# A Minibinder at the Helices and Strand Edge of a Glutathione Transferase

A proline stands out on the surface of this target, a bacterial glutathione transferase. Its nonpolar ring lies in a helix among lysine and arginine side chains, and the site extends from there across a second helix to a short strand. The binder is a 71-residue minibinder. All structures and binding effects described here are model predictions, not experimental findings.

Target sequence: MALTLYVDRFWISPYAMSAFVALTEKGAMFETKEIGLDKKEHQQATYLAHTGRIPSLKHDDFWLAESSAIGEYVEERLSGPRIYPADMKERALCREIQAWIRSDFMPLREERATTTIWYERAKSPLSEKAKHAAERLIHGVSQLLKPGQLHLFANWCIADTDLALMLQRLNLNGDVLPVGLKTYAENQWKRPSVRAWNNRQRPPYVAY

Starting binder sequence: MSKELKEAIEKLKEVIEELKKLNLYDIDYHVELKKNGYKLDIYGAKDFNYILGEILDKKGKIKANIRYKRK

Structure prediction before any mutation:
């Protein structure tokens, strides 16, 4: 049985990070293969991911794209600690948070791209559109996270990593965050699976 | 599994057991080692109840992953 996770060679994809953390939290034996999006390697005939995007998981002959689908597959297929909540309502909210931050907040995600997390910090303050997006994120998240709360729910789940990355787009660039959310994001950033992603050796960035 | 990789896995487990004996529950740490051309990374953190060990080849591919629950 062979597991391969395909990630971007710059290790900046939030979706590749989510899938990486899911596999790592399961204690899975897996290999990583880097795909150079700047080199169009995701367009080669040997890259059989249905979406043509990063990440993808290859499990023997089975190819699966989409980080949330990969997370669900990993939860059901692999033994190990849970990465989604056991409680049905918490699990539904975990999926809601993942979907929300992946489909919304475009002005924030553009102005605080993940290159500002792992390469060079942003050089400009947020535009008014991005500030508004950040305020909506903060407002919604503050309804789920009270000060001092370590996780979204009773136990850690994959949405804690995914949400912490959204917050770190702000925190690491010196943008305003309530102290409780700053502390939450910084605590999640200390998680060993996250640090394993952060500690990758990265080549000089090439825009694509 | 090659003999070299098997030896690296055994070294990783050995170091994790030593870190567990040190009871480092109040700090964040990262230990990096090399064995037989492999890179061995060990992570622990305050407030988290496991130790993560990884073995990486020279290209950065994960060859082994050990999640060890603290007691």

In the starting complex, binder Y43, A45, F48, Y50 and L52 gather around that proline, target P192. Farther out, binder E54, K63 and R67 form salt bridges with target R200, E31 and E25, respectively. Each variant is compared with its parent, the best design up to that point, and all mutations are in the binder.

## 1. K61L

The K61L variant is likely to bind the target far less avidly than the parent. Binder K61 lies in a loop and only grazes target T32, yet with leucine there the complex cannot be modelled reliably. So faint a contact does not explain the decline, although a hydrophobic side chain may be ill suited to this loop position. Lysine stays.

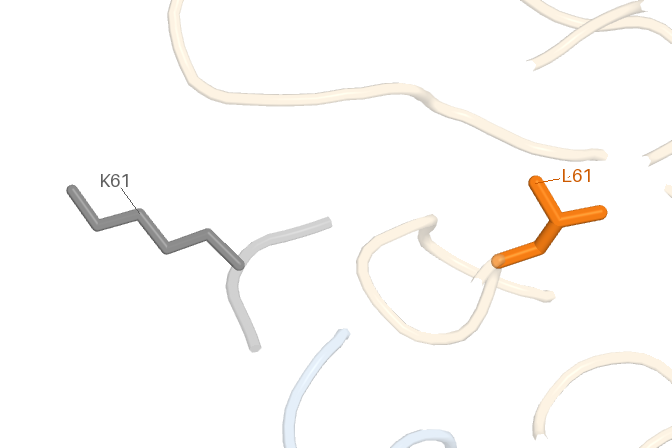
K61L, with the old binder laid onto the new pose, the old side chain gray and the new one orange; target residues, blue in close-ups, are here too distant to be drawn. Only one of the repeated predictions is pictured each time, with dashes for its possible hydrogen bonds; a bond that most other predictions lack is treated as absent in the text.

## 2. F48I+I62L

In silico, the affinity of F48I+I62L improves greatly over the parent. Both positions lie in binder loops. F48 rests against target K190, R191 and P192, whereas the smaller I48 touches only the proline. At position 62, isoleucine contacts target F20, while leucine lies against target F30 and T32 and hydrogen bonds to T32 through its backbone.

Leucine branches farther from the main chain than isoleucine, which may let the loop pair with the target strand. Neither mutation is tested alone, so the credit cannot be divided. Both are carried forward.

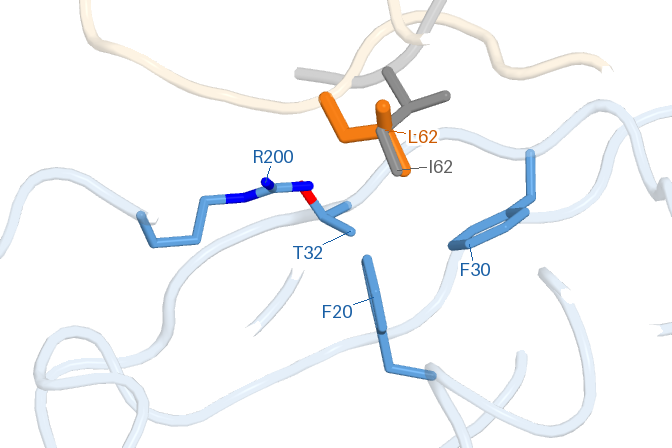
I62L with target F20, F30, T32 and R200.

## 3. I9Y

The predicted effect of I9Y is a large improvement in binding over the parent. I9, in the binder's first helix, has no persistent partner on the target, but tyrosine reaches target M29. Aromatic rings associate well with the polarizable, sulfur-containing side chain of methionine, and this added contact probably accounts for the gain. The variant becomes the parent.

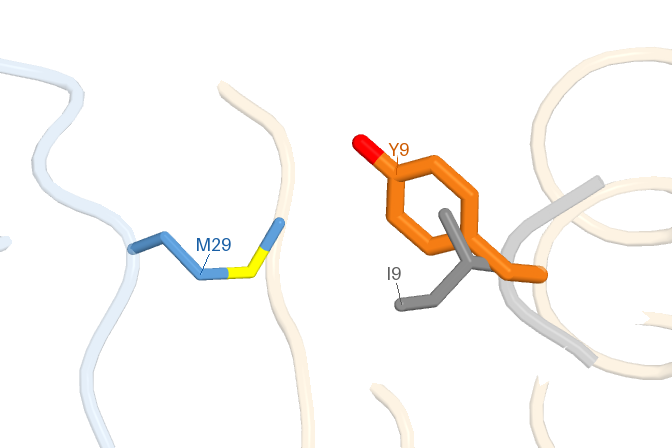
I9Y with target M29.

## 4. H30Y+R67V

H30Y+R67V is expected to bind much less avidly than the parent. Position 30, in the binder's first strand, only brushes target R195 and N199 with either side chain. In the fourth strand, R67 hydrogen bonds to the backbone of target E25 and lies along E25, G27 and P81. Valine keeps just the G27 contact, and the salt bridge from binder K63 to target E31 also disappears.

The loss of arginine's reach and hydrogen bonding looks the likelier cause, though H30Y cannot be excluded. Neither mutation is kept.

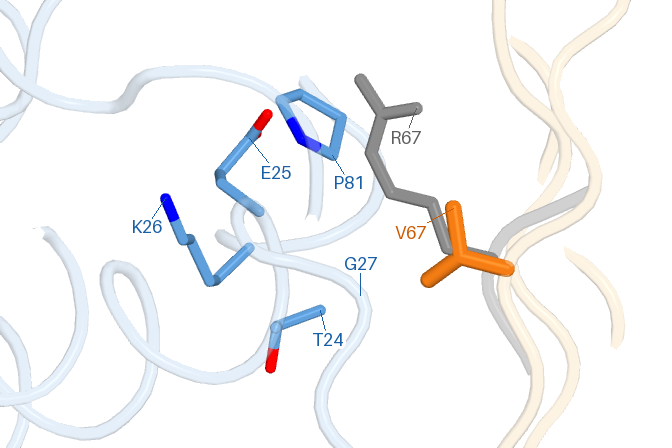
R67V with target T24, E25, K26, G27 and P81.

## 5. K63H

The computed affinity of K63H declines steeply relative to the parent. K63, in the binder's fourth strand, forms a salt bridge with target E31. Histidine, shorter and mostly uncharged at neutral pH, finds no lasting partner.

The change spreads: binder Y9 leaves target M29, and binder L62 and N65 lose hydrogen bonds to target T32 and A28, respectively. New contacts from binder N65 to target T24 and from binder I66 to target M29 apparently do not compensate. The salt bridge may help position this whole edge of the binder, and K63 is retained.

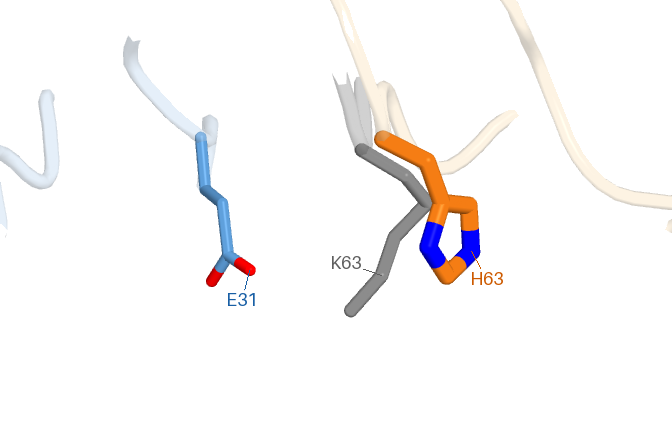
K63H with target E31.

## 6. L62V+N65Q

What L62V+N65Q does to modelled binding, relative to the parent, is reduce it. Valine preserves the binder loop's backbone hydrogen bonding to target T32 but no longer reaches target F30. In the fourth strand, N65 hydrogen bonds to the backbone of target A28 and F30. The longer glutamine still touches F30 but bonds to target T24 instead.

Binder D28 gains a salt bridge with target K190, yet the lost packing, the lost bonds to the target backbone, or both seem to matter more. The parent stands.

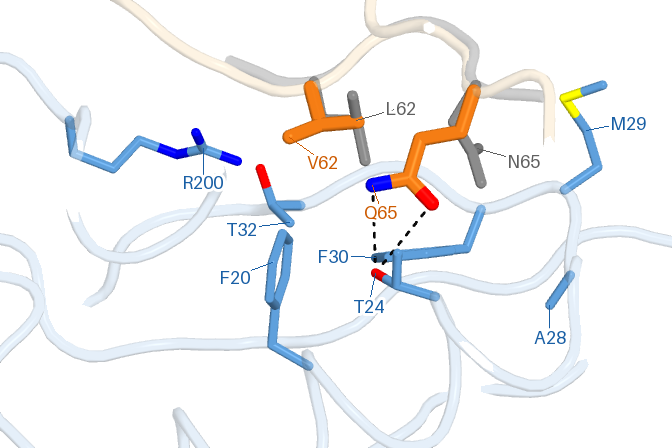
L62V+N65Q with target F20, T24, A28, M29, F30 and T32.

## 7. K61N

The K61N variant is predicted to bind more avidly than the parent. Where lysine only skims target T32, asparagine settles against it, hydrogen bonds to it, and also bonds to the backbone of target E34. A compact amide that can both donate and accept hydrogen bonds appears well matched to this polar strand, offering what leucine at the same position cannot. K61N is carried forward.

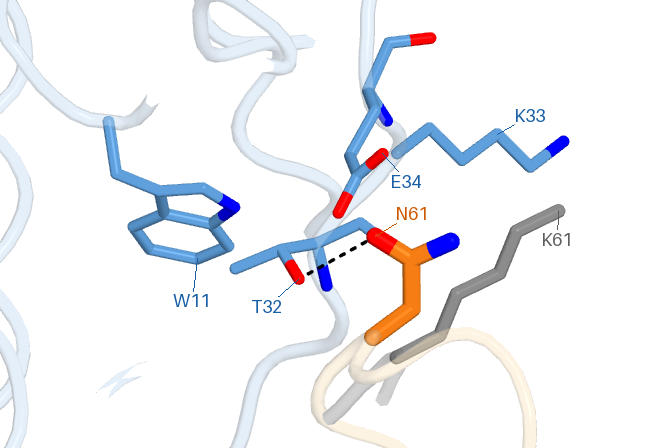
K61N with target W11, T32, K33 and E34.

## 8. L56E

In silico, the affinity of L56E falls far below that of the parent. L56, in the binder's third strand, leans on target R200. Glutamate might seem a natural partner for arginine, but the variant has no dependable binding geometry. Leucine may supply needed nonpolar contact, and a second carboxylate near binder E54, which already pairs with R200, could add repulsion. Leucine remains.

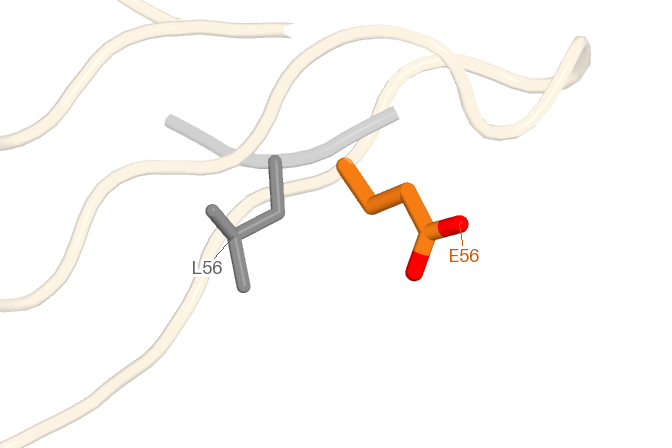
L56E, with the old binder laid onto the new pose and no target residue near enough to be drawn.

## 9. E54W

E54W is predicted to reduce binding sharply relative to the parent. The mutation removes the salt bridge between the binder's third strand and target R200, and the binder can no longer be placed on the target with confidence. Either the missing charge or the bulk of the indole ring could be responsible. The variant is set aside.

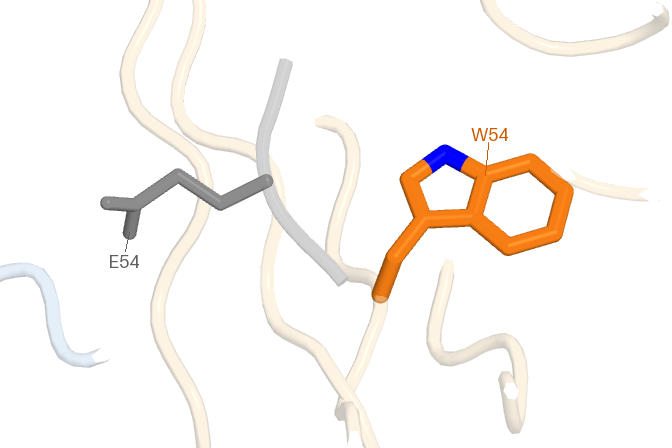
E54W, with the old binder superposed on the new pose and no target residue within drawing range.

## 10. Y43L

The Y43L variant is expected to bind about as well as the parent. Y43, in the binder's second strand, covers target P192, R195, A196 and N199 and hydrogen bonds to N199. Leucine gives up N199 but keeps the rest, which suggests that nonpolar coverage near the proline is this position's main contribution. With no clear gain, the parent keeps its tyrosine.

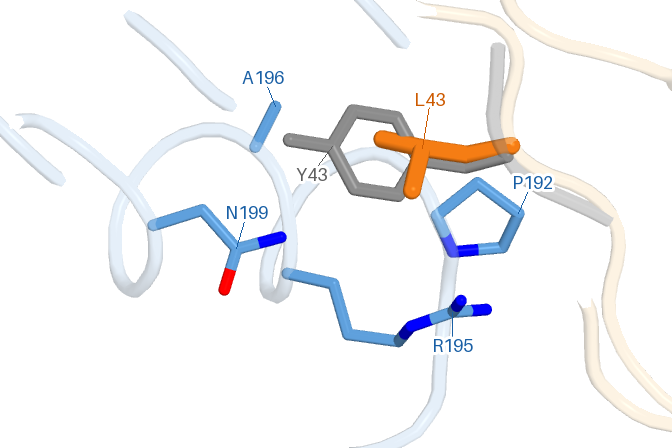
Y43L with target P192, R195, A196 and N199.

## 11. Y50F

The modelled affinity of Y50F drops far below the parent's. From the binder's third strand, Y50 spans target E25 and P192, hydrogen bonding to E25 and to the backbone of target S193. Phenylalanine lacks only the hydroxyl, yet no convincing complex emerges. That group probably ties the binder to both target helices while satisfying polar atoms beside the ring. Y50 is kept.

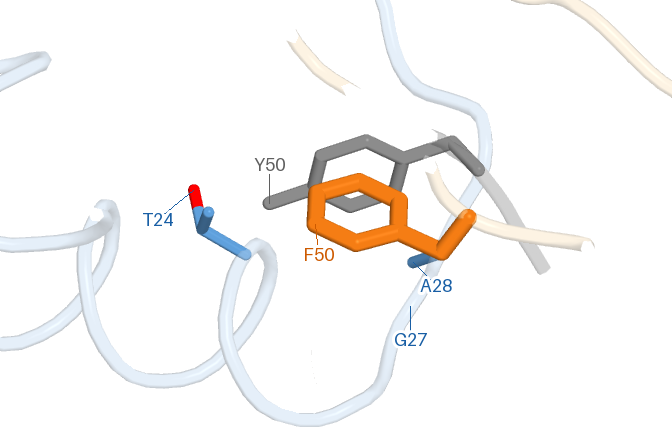
Y50F, with the old binder laid onto the new pose, alongside target T24, G27 and A28.

## 12. N61E+L62I

The computed effect of N61E+L62I is a large loss of binding relative to the parent. The parent's loop engages target F30, E31, T32 and E34, whereas neither new residue holds a stable contact. Binder E54 and L56 also let go of target R200.

Glutamate may be repelled by the acidic target strand, and isoleucine restores the branching of the starting design, which lacks backbone pairing with target T32. The two effects cannot be separated here, and both mutations are dropped.

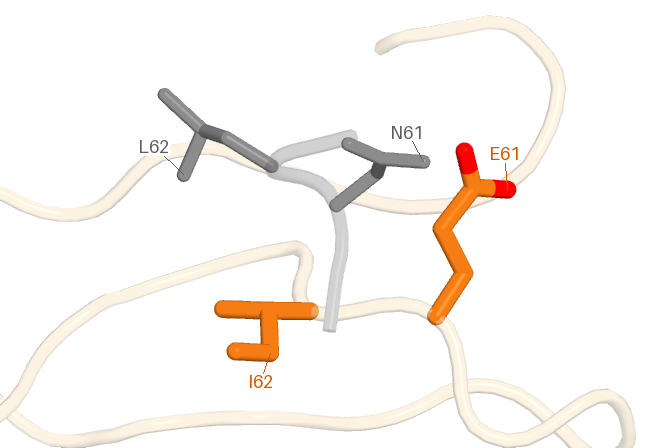
N61E+L62I, with the old binder overlaid on the new pose and no target residue close enough to appear.

## 13. L62F

L62F is predicted to bind far less avidly than the parent. Phenylalanine retains leucine's contacts with target F30 and T32, backbone hydrogen bonds included, but not the one with target E31. Its neighbors are also affected: binder N61 parts from target T32, and binder N65 loses its bond to the backbone of target F30. The larger ring may push the adjoining polar groups out of alignment. Leucine stays.

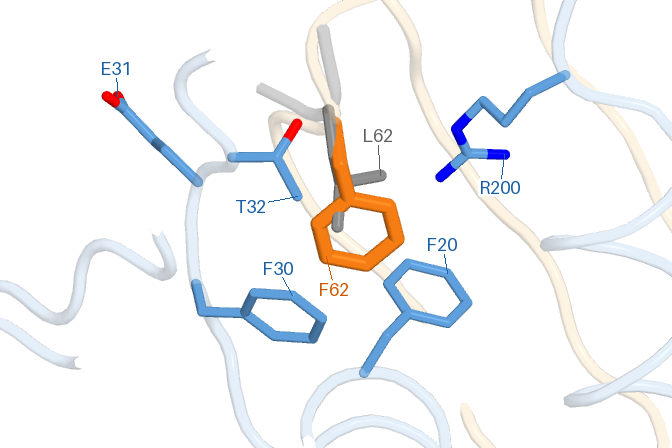
L62F with target F20, F30, E31, T32 and R200.

## 14. E54Y

In silico, the affinity of E54Y declines greatly relative to the parent. Tyrosine trades the salt bridge to target R200 for packing against target F20, T24 and A196. Meanwhile, binder Y50 loses its bond to the backbone of target S193, and binder R67 loses its packing and salt bridge with target E25.

Together with E54W, this suggests that aromatic bulk is a poor substitute for the charge pair, even when the ring finds contacts of its own. E54 is retained.

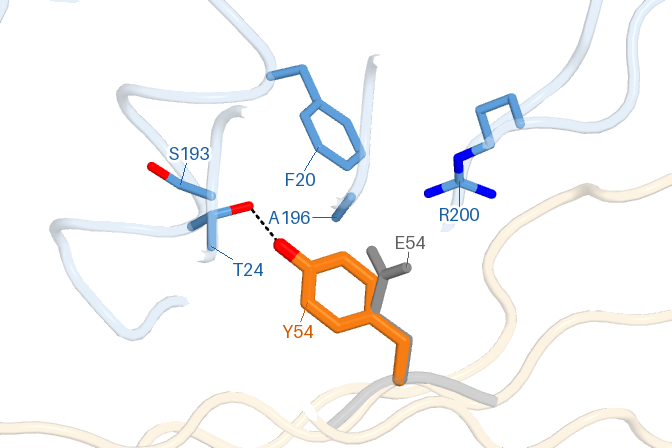
E54Y with target F20, T24, S193, A196 and R200.

## 15. I48L+N65T

Relative to the parent, I48L+N65T is expected to weaken binding severely. In this parent, binder I48 touches target R191 and P192, while leucine touches only the proline. Threonine at binder position 65 stays against target F30 but loses asparagine's hydrogen bonds to the backbone of target A28 and F30.

Glutamine loses the same bonds, so asparagine's geometry may be important, although neither replacement is examined alone. The parent is unchanged.

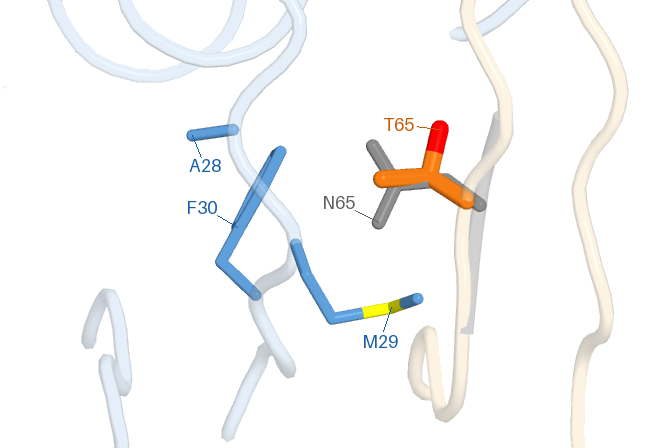
N65T with target A28, M29 and F30.

## The best design and what the target favors

The best design overall is I9Y+F48I+K61N+I62L. It has a confidently modelled interface and is predicted to bind far better than the starting design.

Final binder sequence: MSKELKEAYEKLKEVIEELKKLNLYDIDYHVELKKNGYKLDIYGAKDINYILGEILDKKGNLKANIRYKRK

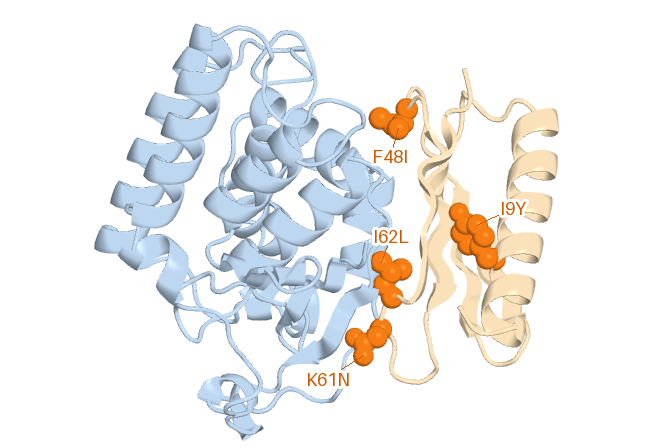
The whole final complex, with the target pale blue, the binder pale orange and the side chains that differ from the start shown as orange spheres.

Around target P192, the predictions favor nonpolar cover from binder positions 43, 45, 48, 50 and 52. Position 43 accepts tyrosine or leucine, whereas position 50 calls for tyrosine with its hydroxyl. Another tyrosine, at binder position 9, extends the interface to target M29.

Along target A28 to E34, they favor close hydrogen bonding, much of it to the backbone. Asparagine serves best at binder positions 61 and, less certainly, 65, with leucine at 62 providing packing while its main chain pairs with target T32. Complementary charges complete the interface: binder E54, beside L56, faces target R200, binder K63 faces target E31, and binder R67 faces target E25.

The predictions disfavor removing these charge pairs, placing aromatic rings at binder position 54 or 62, and introducing glutamate at 56 or leucine at 61. Valine or isoleucine at 62 and glutamate at 61 also look unfavorable, though that evidence comes only from paired mutations.